# Mutating an antibody Fv against a mycobacterial ESAT-6-like protein

The target is an ESAT-6-like protein from Mycobacteriaceae, possibly a single domain of it.

Target sequence: MSQIRHSFAAIEGQLAEMTGTVAVLTAKREEMDSELTTWTNYWHGDAHEAANQFSRRVTSTLDNVITATNNYIKKANIANEEMRAQEATNAAQWA

Starting Fv: VH: EVKLQESGPSLVKPSQTLSLTCSVTGDSITRGNWSWIRQFPGNRLEYMGFVNSLGGTLYNPSLKSRISITRDTSKNQYYLDLNSVTTEDTAVYYCANLFRGYWGQGTTVTVSS VL: DIELTQSPATLSVTPGNSVSISCRASQSVLYLNGEDGLFWYQQKSHESPRLLIKYASRLLSGIPSRFSGSGSGTDFTLSINSVETEDLAVYFCQQFGKSSYTFGGGTKLEIK

Structure prediction before any mutation:
Amino acid sequence: MSQIRHSFAAIEGQLAEMTGTVAVLTAKREEMDSELTTWTNYWHGDAHEAANQFSRRVTSTLDNVITATNNYIKKANIANEEMRAQEATNAAQWA
Amino acid sequence: EVKLQESGPSLVKPSQTLSLTCSVTGDSITRGNWSWIRQFPGNRLEYMGFVNSLGGTLYNPSLKSRISITRDTSKNQYYLDLNSVTTEDTAVYYCANLFRGYWGQGTTVTVSS
Amino acid sequence: DIELTQSPATLSVTPGNSVSISCRASQSVLYLNGEDGLFWYQQKSHESPRLLIKYASRLLSGIPSRFSGSGSGTDFTLSINSVETEDLAVYFCQQFGKSSYTFGGGTKLEIK
């Protein structure tokens, strides 16, 4: 049965919610730059370089998550729109 | 220093499309989320939507059938198109980066015959 | 959508006194990390809004310390201790709980 068909609007709403949440995560990620810079500046010598490497790994991981999530949302919206269009075509054929 | 500046027509006729430009200097629109907000007579603020770092958009559901937010990263500009306007769309329109607290000066748009 | 109700709509105060402005959300805007998706703005006549406070209680650099924010979940307060004449403005809250990012209706602060 076409449970997916009646949920197109629900999926659209969920994807909008994810988009808004990722926007907040992006803002938090940007705030981290100053906090991590402050934290790494407490260290000196070899410890400073290790702190910088850790900071770069943390920020790189978060950037990857944000990008992957935004790409997923884009693909899911396209797929949802394609399924909505196919359902409209199918309904027209049986009319 | 980050600056946002709205530009576009101050008068639009009913049923036409309202088109505005936000020019951003001092930061890249390829990062963060870039919003449009409007303020009606009587001070009520309405969030309209944003475009994000990958060109993805979020729209106010009440506007979703009429709104389009796009960008041109080579010009560091983003845009608002609002279709089929009525006199109820008369407002001051702001571009903003809400999470960083950057707002343009606003541009007054009147929808009138 | 998460609706924000501000109260009162208008406040009148003598300089040097303190005031509080309320913002109530129809649903919680509390994030899992314990911060709230709620910002406060000041808007003076013929100006764009100015961000005062992020995440309910985080005062932005350059904003006078007489401004403070408190509350969590659904109930939030902007406080101004020892109001000054330049504080004449409309104050708005805005939420980032989900996707609609709605504003409160505003509170007009008048100085006697």

The site is helical. A stretch of mostly small or nonpolar residues from A16 to A27 is flanked by the charges of E12, E17, K28, E30 and E31, with T67, N70 and K74 alongside.

Heavy and light chain residues carry H: and L:, target residues have no prefix, and numbering is sequential along each chain. Each variant is built on, and compared with, the best design so far, called the baseline. All structures and binding effects here come from computer prediction, not from laboratory measurement.

## 1. H:N33S/H:F50I/H:F99L/L:N33E

On the matter of these four mutations, predicted binding suffers badly. In the baseline, H:N33 hydrogen-bonds to the A23 backbone, H:F50 covers T19 and A23, and H:F99 covers A23, V24 and A27, while L:N33 only grazes K28. The variant cannot be placed reliably. Shrinking three side chains around A23 may undermine the center of the interface, though the effects cannot be separated.

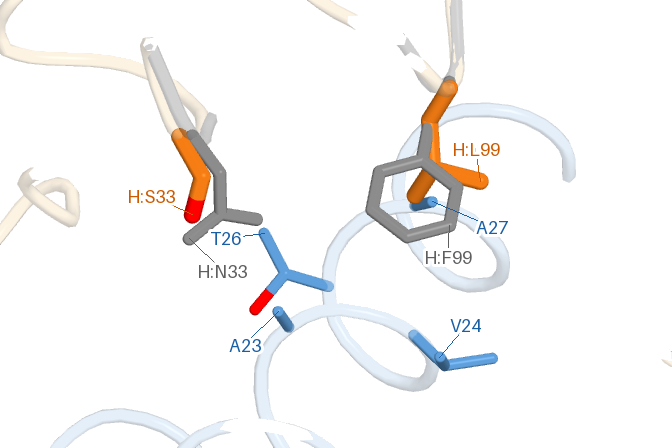
H:F99L and H:N33S overlaid on the baseline pose near A23, V24, T26 and A27, with old side chains gray, new ones orange and target residues blue. Each close-up shows one of several predicted models, with close polar atoms joined by dashes; only those that persist from model to model count as bonds in the text.

## 2. H:F50P/H:L54I

Taken on its own, this pair appears to disfavor binding strongly in the model. No dependable pose emerges. Proline removes the ring lying over T19 and A23 and constrains the backbone, while isoleucine reshapes the side chain resting on T67 and N70. Either could disturb CDR-H2.

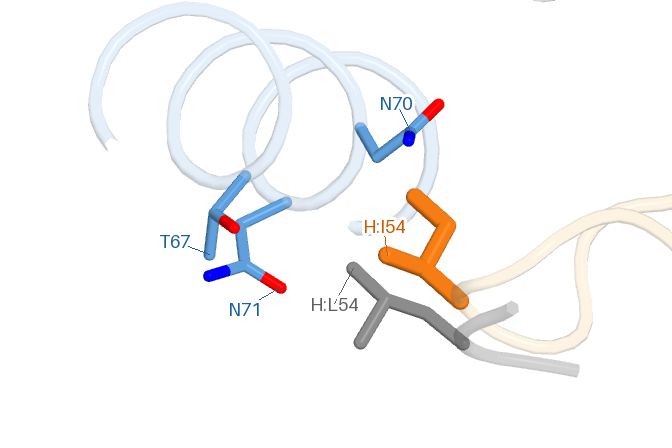
H:L54I overlaid on the baseline pose beside T67, N70 and N71.

## 3. L:E35D

The L:E35D variant is predicted to bind the target better. Both acids form a salt bridge with K28, but aspartate is one methylene shorter. L:Y31 now also packs against K28 and L:S99 hydrogen-bonds to E17, although H:N52 loses its bond to N70. The shorter link may seat the light chain more snugly. L:E35D enters the baseline.

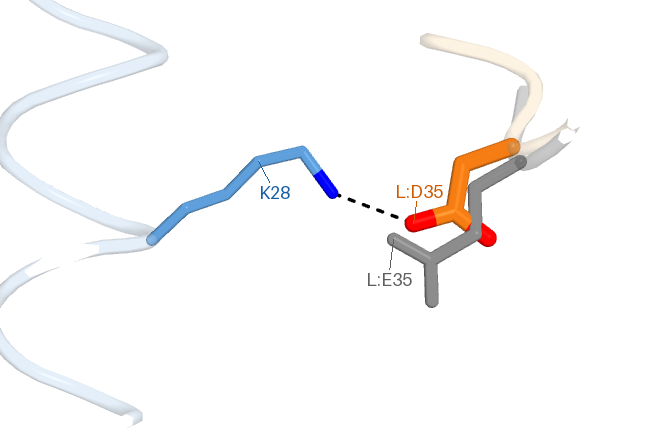
L:E35D next to K28.

## 4. H:G56N/L:N33D

H:G56N/L:N33D is worth a look, because it improves predicted binding. Where glycine made no lasting contact, H:N56 hydrogen-bonds to the side chain and backbone of N70 and leans on K74. L:D33 turns a glancing contact with K28 into a salt bridge. H:N52 regains N70 and the H:L54 backbone bonds to K74, while L:S99 lets go of E17. Both mutations plausibly help, and both are kept.

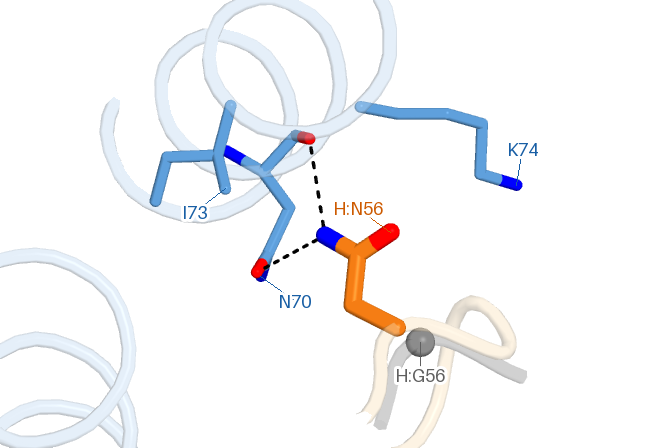
H:G56N beside N70, I73 and K74.

## 5. H:N56Y/H:F99Y/L:D35A/L:Y101W

After these mutations, the binder is predicted to bind much more loosely. Its position on the target becomes uncertain. The variant gives up the amide that bonds to N70 and an acid paired with K28, adds a hydroxyl to the ring over A23, V24 and A27, and enlarges the ring against G20. Lost polar partners and crowding are both possible causes.

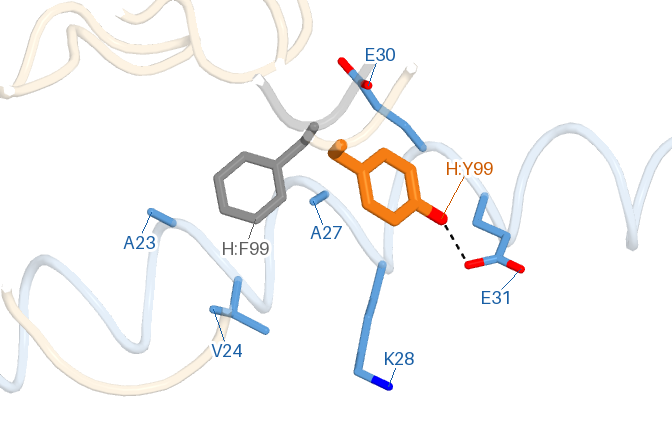
H:F99Y among A23, V24, A27, K28, E30 and E31.

## 6. H:L58Q/L:D35E

With H:L58Q/L:D35E, predicted binding suffers. H:L58 packs against A16 and T19, whereas the more polar glutamine keeps only T19. L:E35 still pairs with K28, and L:S99 trades packing on A16 for hydrogen bonds to E17. The return to glutamate reverses the gain of variant 3 and may account for some of the drop.

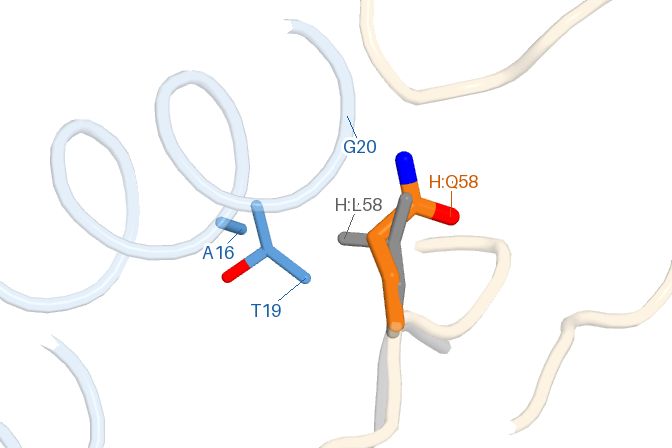
H:L58Q near A16, T19 and G20.

## 7. H:L58Q/L:L32F

Taken together, H:L58Q/L:L32F appears to disfavor binding in the prediction. Glutamine now merely brushes A16, T19 and G20, and L:F32, like the leucine before it, finds no stable partner. L:Y101 also loses its packing and hydrogen bond at G20. In this setting, the pair seems to loosen that stretch of helix, with only modest new packing at I73 and K28 in return.

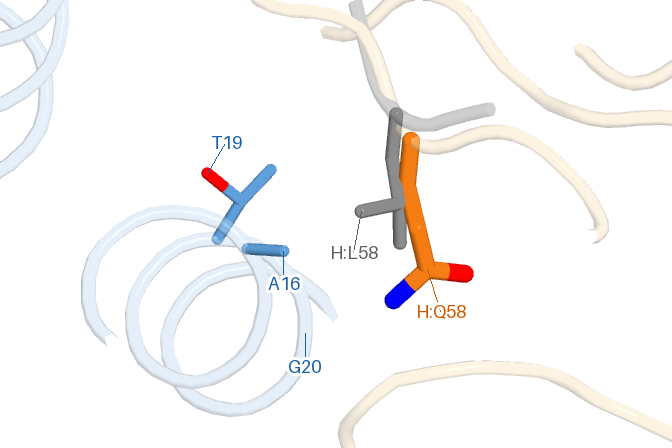
H:L58Q alongside A16, T19 and G20.

## 8. L:D33W/L:Y101N

The L:D33W/L:Y101N variant binds worse in the model. Tryptophan reaches V24 and L25 but sacrifices the salt bridge to K28. Asparagine does not maintain the tyrosine's contact with G20. L:F96 picks up A23 and V24, yet the added nonpolar contact apparently does not cover the losses.

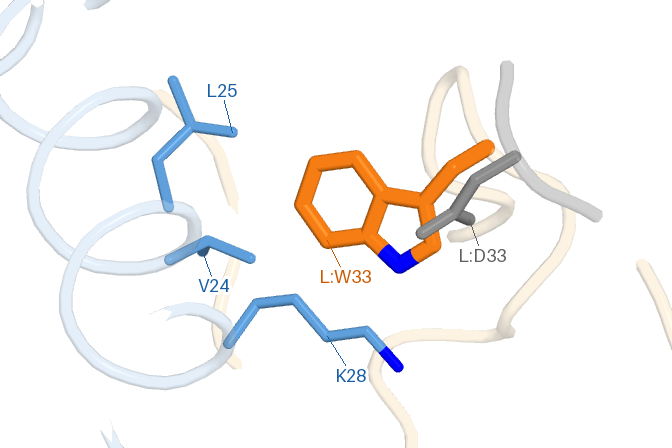
L:D33W near V24, L25 and K28.

## 9. H:N56G/L:L32I/L:D33T/L:D35E

This combination is worth a look, because it sharply impairs predicted binding. H:G56 gives up N70 and K74, L:T33 gives up K28, and L:I32 stays out of contact. L:E35 retains its salt bridge, but L:Y55 loses E31. The variant essentially undoes the accepted mutations, which supports their collective value.

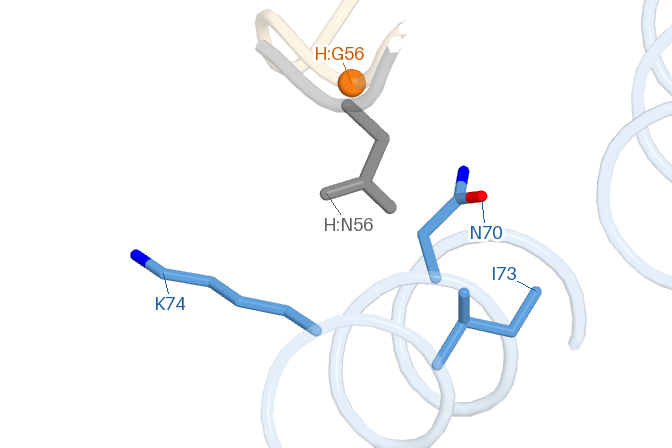
H:N56G beside N70, I73 and K74.

## 10. H:N52L/H:L58Q/L:Y31F/L:L32F

After these four mutations, the binder is expected to bind tighter. H:L52 exchanges a hydrogen bond to N70 for packing on V22 and A23, while H:Q58 exchanges leucine's packing for a hydrogen bond to the A16 backbone. L:F31 keeps V24 but drops K28, and L:F32 now lies across T21, V24 and L25. H:N33 and H:F99 lose A23.

Broader coverage of the nonpolar helix face is a plausible reason for the gain. H:L58Q and L:L32F also make up variant 7, so their value seems to depend on their neighbors. All four are carried forward.

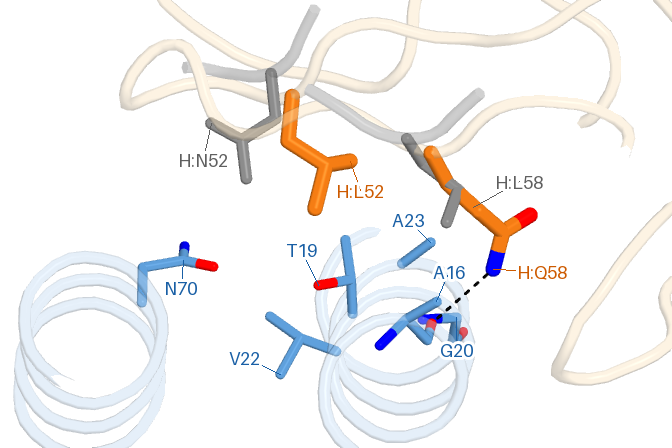
H:L58Q and H:N52L with A16, T19, G20, V22, A23 and N70.

## 11. H:F50K

On the matter of H:F50K, predicted binding suffers severely. The model settles on no trustworthy pose. A flexible, charged side chain replaces the ring over T19 and A23, neither of which offers a countercharge. Isoleucine and proline here also accompanied uncertain poses, so the phenylalanine probably matters in its own right.

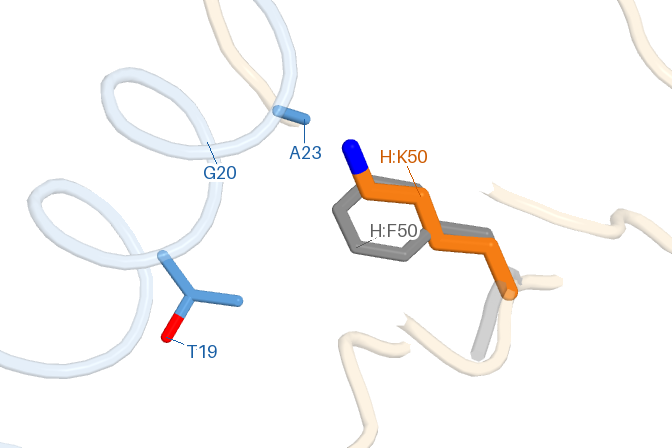
H:F50K overlaid on the baseline pose near T19, G20 and A23.

## 12. H:G32T/H:L52I/H:S53G/H:T57S

As a set, these mutations appear to disfavor binding in the model. H:T32 packs and hydrogen-bonds with E30, replacing glycine's backbone bond, while the acidic H:D27 ends up near that same glutamate. H:I52 holds V22 but loses A23. H:G53 drops a faint contact with N70, and H:S57 still just skims T19. H:L54 also loses T67 and K74, suggesting a less well seated CDR-H2.

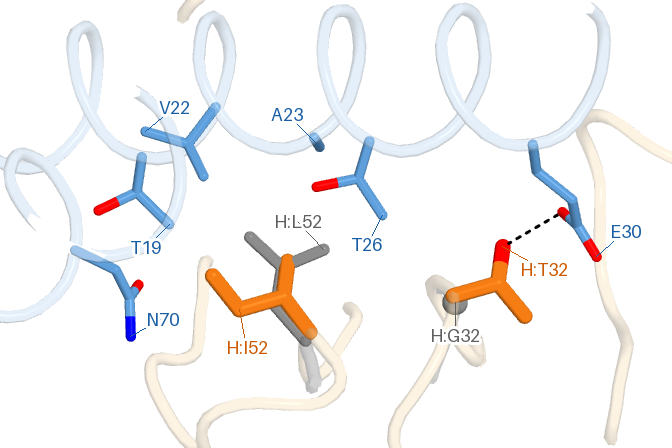
H:L52I and H:G32T with T19, V22, A23, T26, E30 and N70.

## 13. H:S53G/L:D33T/L:Y55P/L:S99V

This variant is predicted to bind far worse. L:T33 cannot form the K28 salt bridge, L:P55 loses the tyrosine's hold on K28 and E31, and L:V99 lacks the hydroxyl that bonds to E17. H:G53 gives up only a marginal contact. Stripping light chain contacts from both ends of the nonpolar stretch probably explains much of the decline.

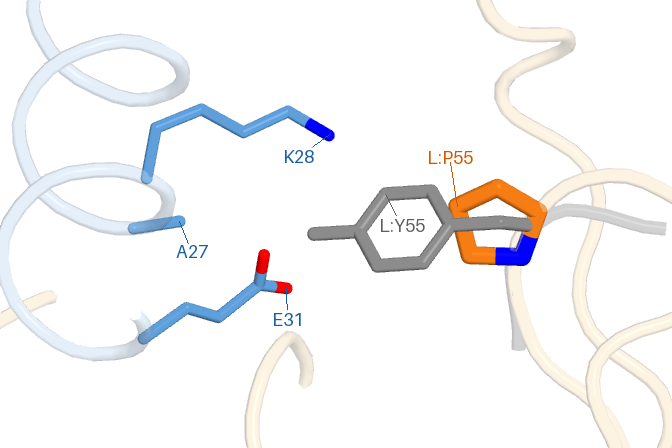
L:Y55P near A27, K28 and E31.

## 14. L:D33E/L:S99Y

L:D33E/L:S99Y is worth a look, because it greatly impairs computed binding. Glutamate preserves the charge but no longer engages K28, so side chain length seems to matter. L:Y99 packs on A16 and E17 and bonds to E17 through its backbone, yet L:K98 loses E17, L:F32 loses V24 and H:N56 loses K74. The larger residues may displace their neighbors.

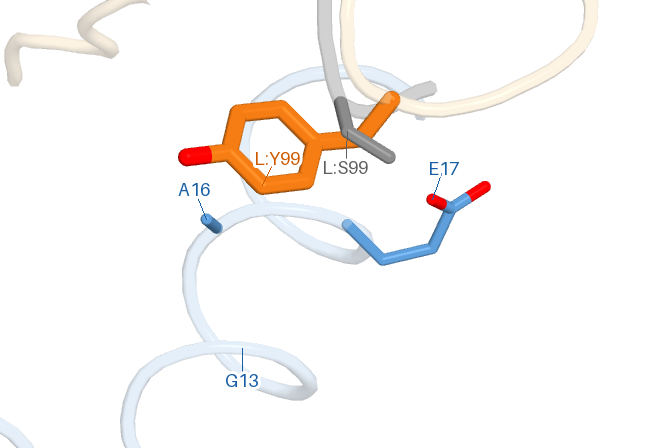
L:S99Y beside G13, A16 and E17.

## 15. H:G32T

After H:G32T alone, the binder is expected to bind much more loosely. Threonine again replaces glycine's backbone bond to E30 with packing and a side chain hydrogen bond, and H:N33 recovers A23. Those gains do not explain the result. As in variant 12, H:D27 sits near E30, so repulsion may contribute, as may strain in a loop that suits glycine.

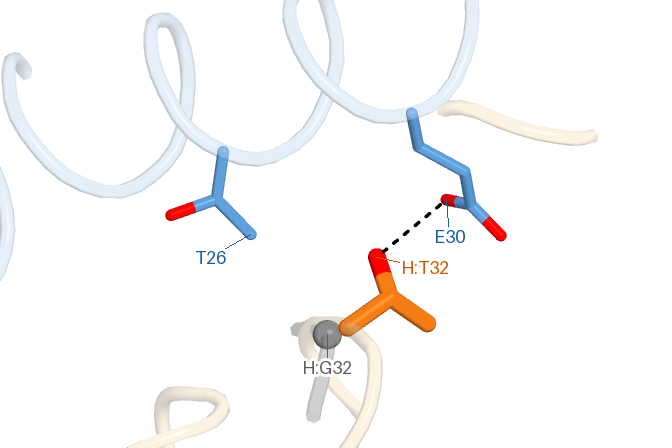
H:G32T next to T26 and E30.

## 16. H:S53V/L:F32Y

For H:S53V/L:F32Y, predicted binding suffers. H:V53 only grazes I66 and N70, little different from serine. L:Y32 gives up phenylalanine's packing on T21, V24 and L25 for faint contacts with V24, L25 and K28. Its hydroxyl may fit this largely nonpolar patch poorly, although the mutation is not tested alone.

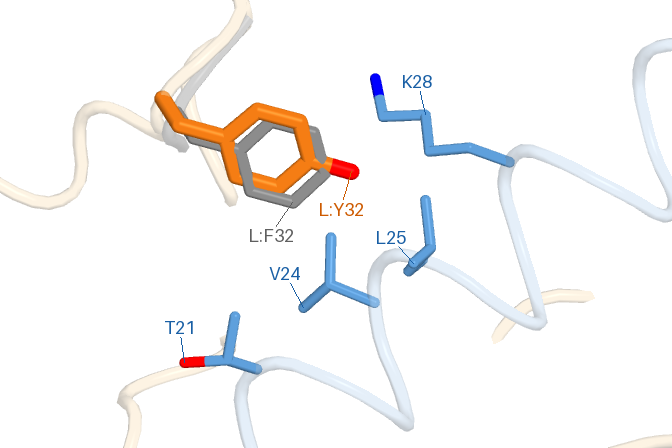
L:F32Y near T21, V24, L25 and K28.

## 17. H:G32K/H:S53Y/H:F99V/H:R100N

Taken together, these mutations appear to disfavor binding heavily in the prediction. The Fv shifts on the target. H:K32 rests against E30 without glycine's backbone bond, H:Y53 reaches R29 and D63, H:V99 moves from V24 and A27 to A27 and E31, and H:N100 turns a slight contact with E30 into a hydrogen bond. Meanwhile H:F50 loses T19 and A23, and H:L52 loses V22. The new peripheral bonds seem a poor trade for central packing.

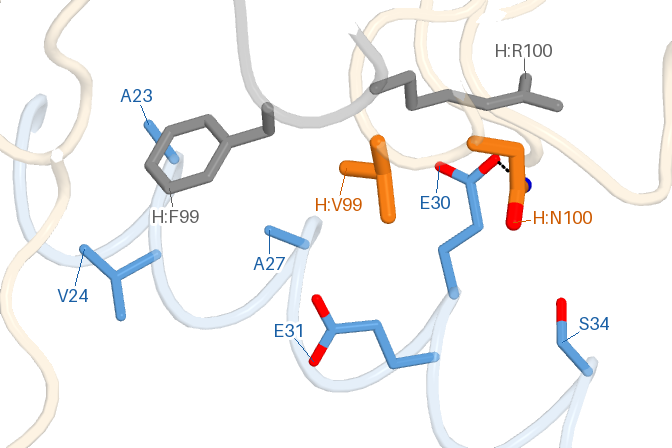
H:F99V and H:R100N with A23, V24, A27, E30, E31 and S34.

## The final design and what the target wants

The best design is variant 10, which differs from the start by H:N52L/H:G56N/H:L58Q/L:Y31F/L:L32F/L:N33D/L:E35D. It is predicted to bind far better than the starting Fv, with moderate confidence in the modelled interface.

Final Fv: VH: EVKLQESGPSLVKPSQTLSLTCSVTGDSITRGNWSWIRQFPGNRLEYMGFVLSLGNTQYNPSLKSRISITRDTSKNQYYLDLNSVTTEDTAVYYCANLFRGYWGQGTTVTVSS VL: DIELTQSPATLSVTPGNSVSISCRASQSVLFFDGDDGLFWYQQKSHESPRLLIKYASRLLSGIPSRFSGSGSGTDFTLSINSVETEDLAVYFCQQFGKSSYTFGGGTKLEIK

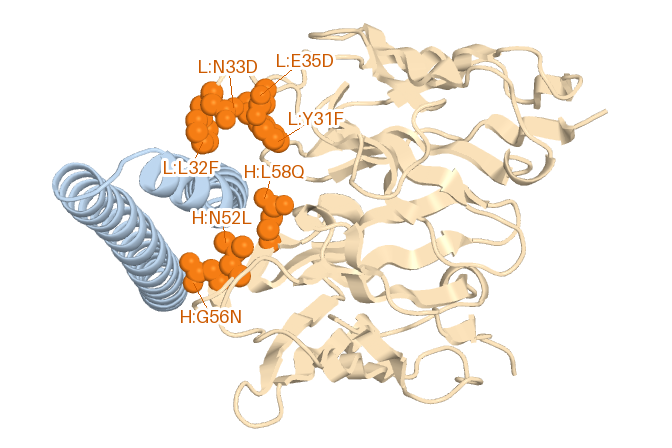
The final complex, with the target pale blue, the binder pale orange and side chains that differ from the start as orange spheres.

The predictions favor nonpolar coverage of the helix from T19 to A27, supplied by H:F50, H:L52, H:F99, L:F31 and L:F32. Around it they favor well-fitted polar groups: short acids at L:D33 and L:D35 for K28, an amide at H:N56 for N70, and glycine at H:G32, whose backbone meets E30. L:Y55 and L:K54 hold E31, L:S99 bonds to E17, H:K64 pairs with E12, and H:L54 covers T67 and N70. H:Q58 belongs to an improved design only alongside the other mutations of variant 10.

The clearest things to avoid, each tested alone, are lysine at H:50, threonine at H:32 and the longer acid at L:35. Combined mutations also argue, less directly, against losing the aspartate at L:33, adding hydroxyls to the central phenylalanines, or gaining peripheral contacts at the expense of packing on the helix.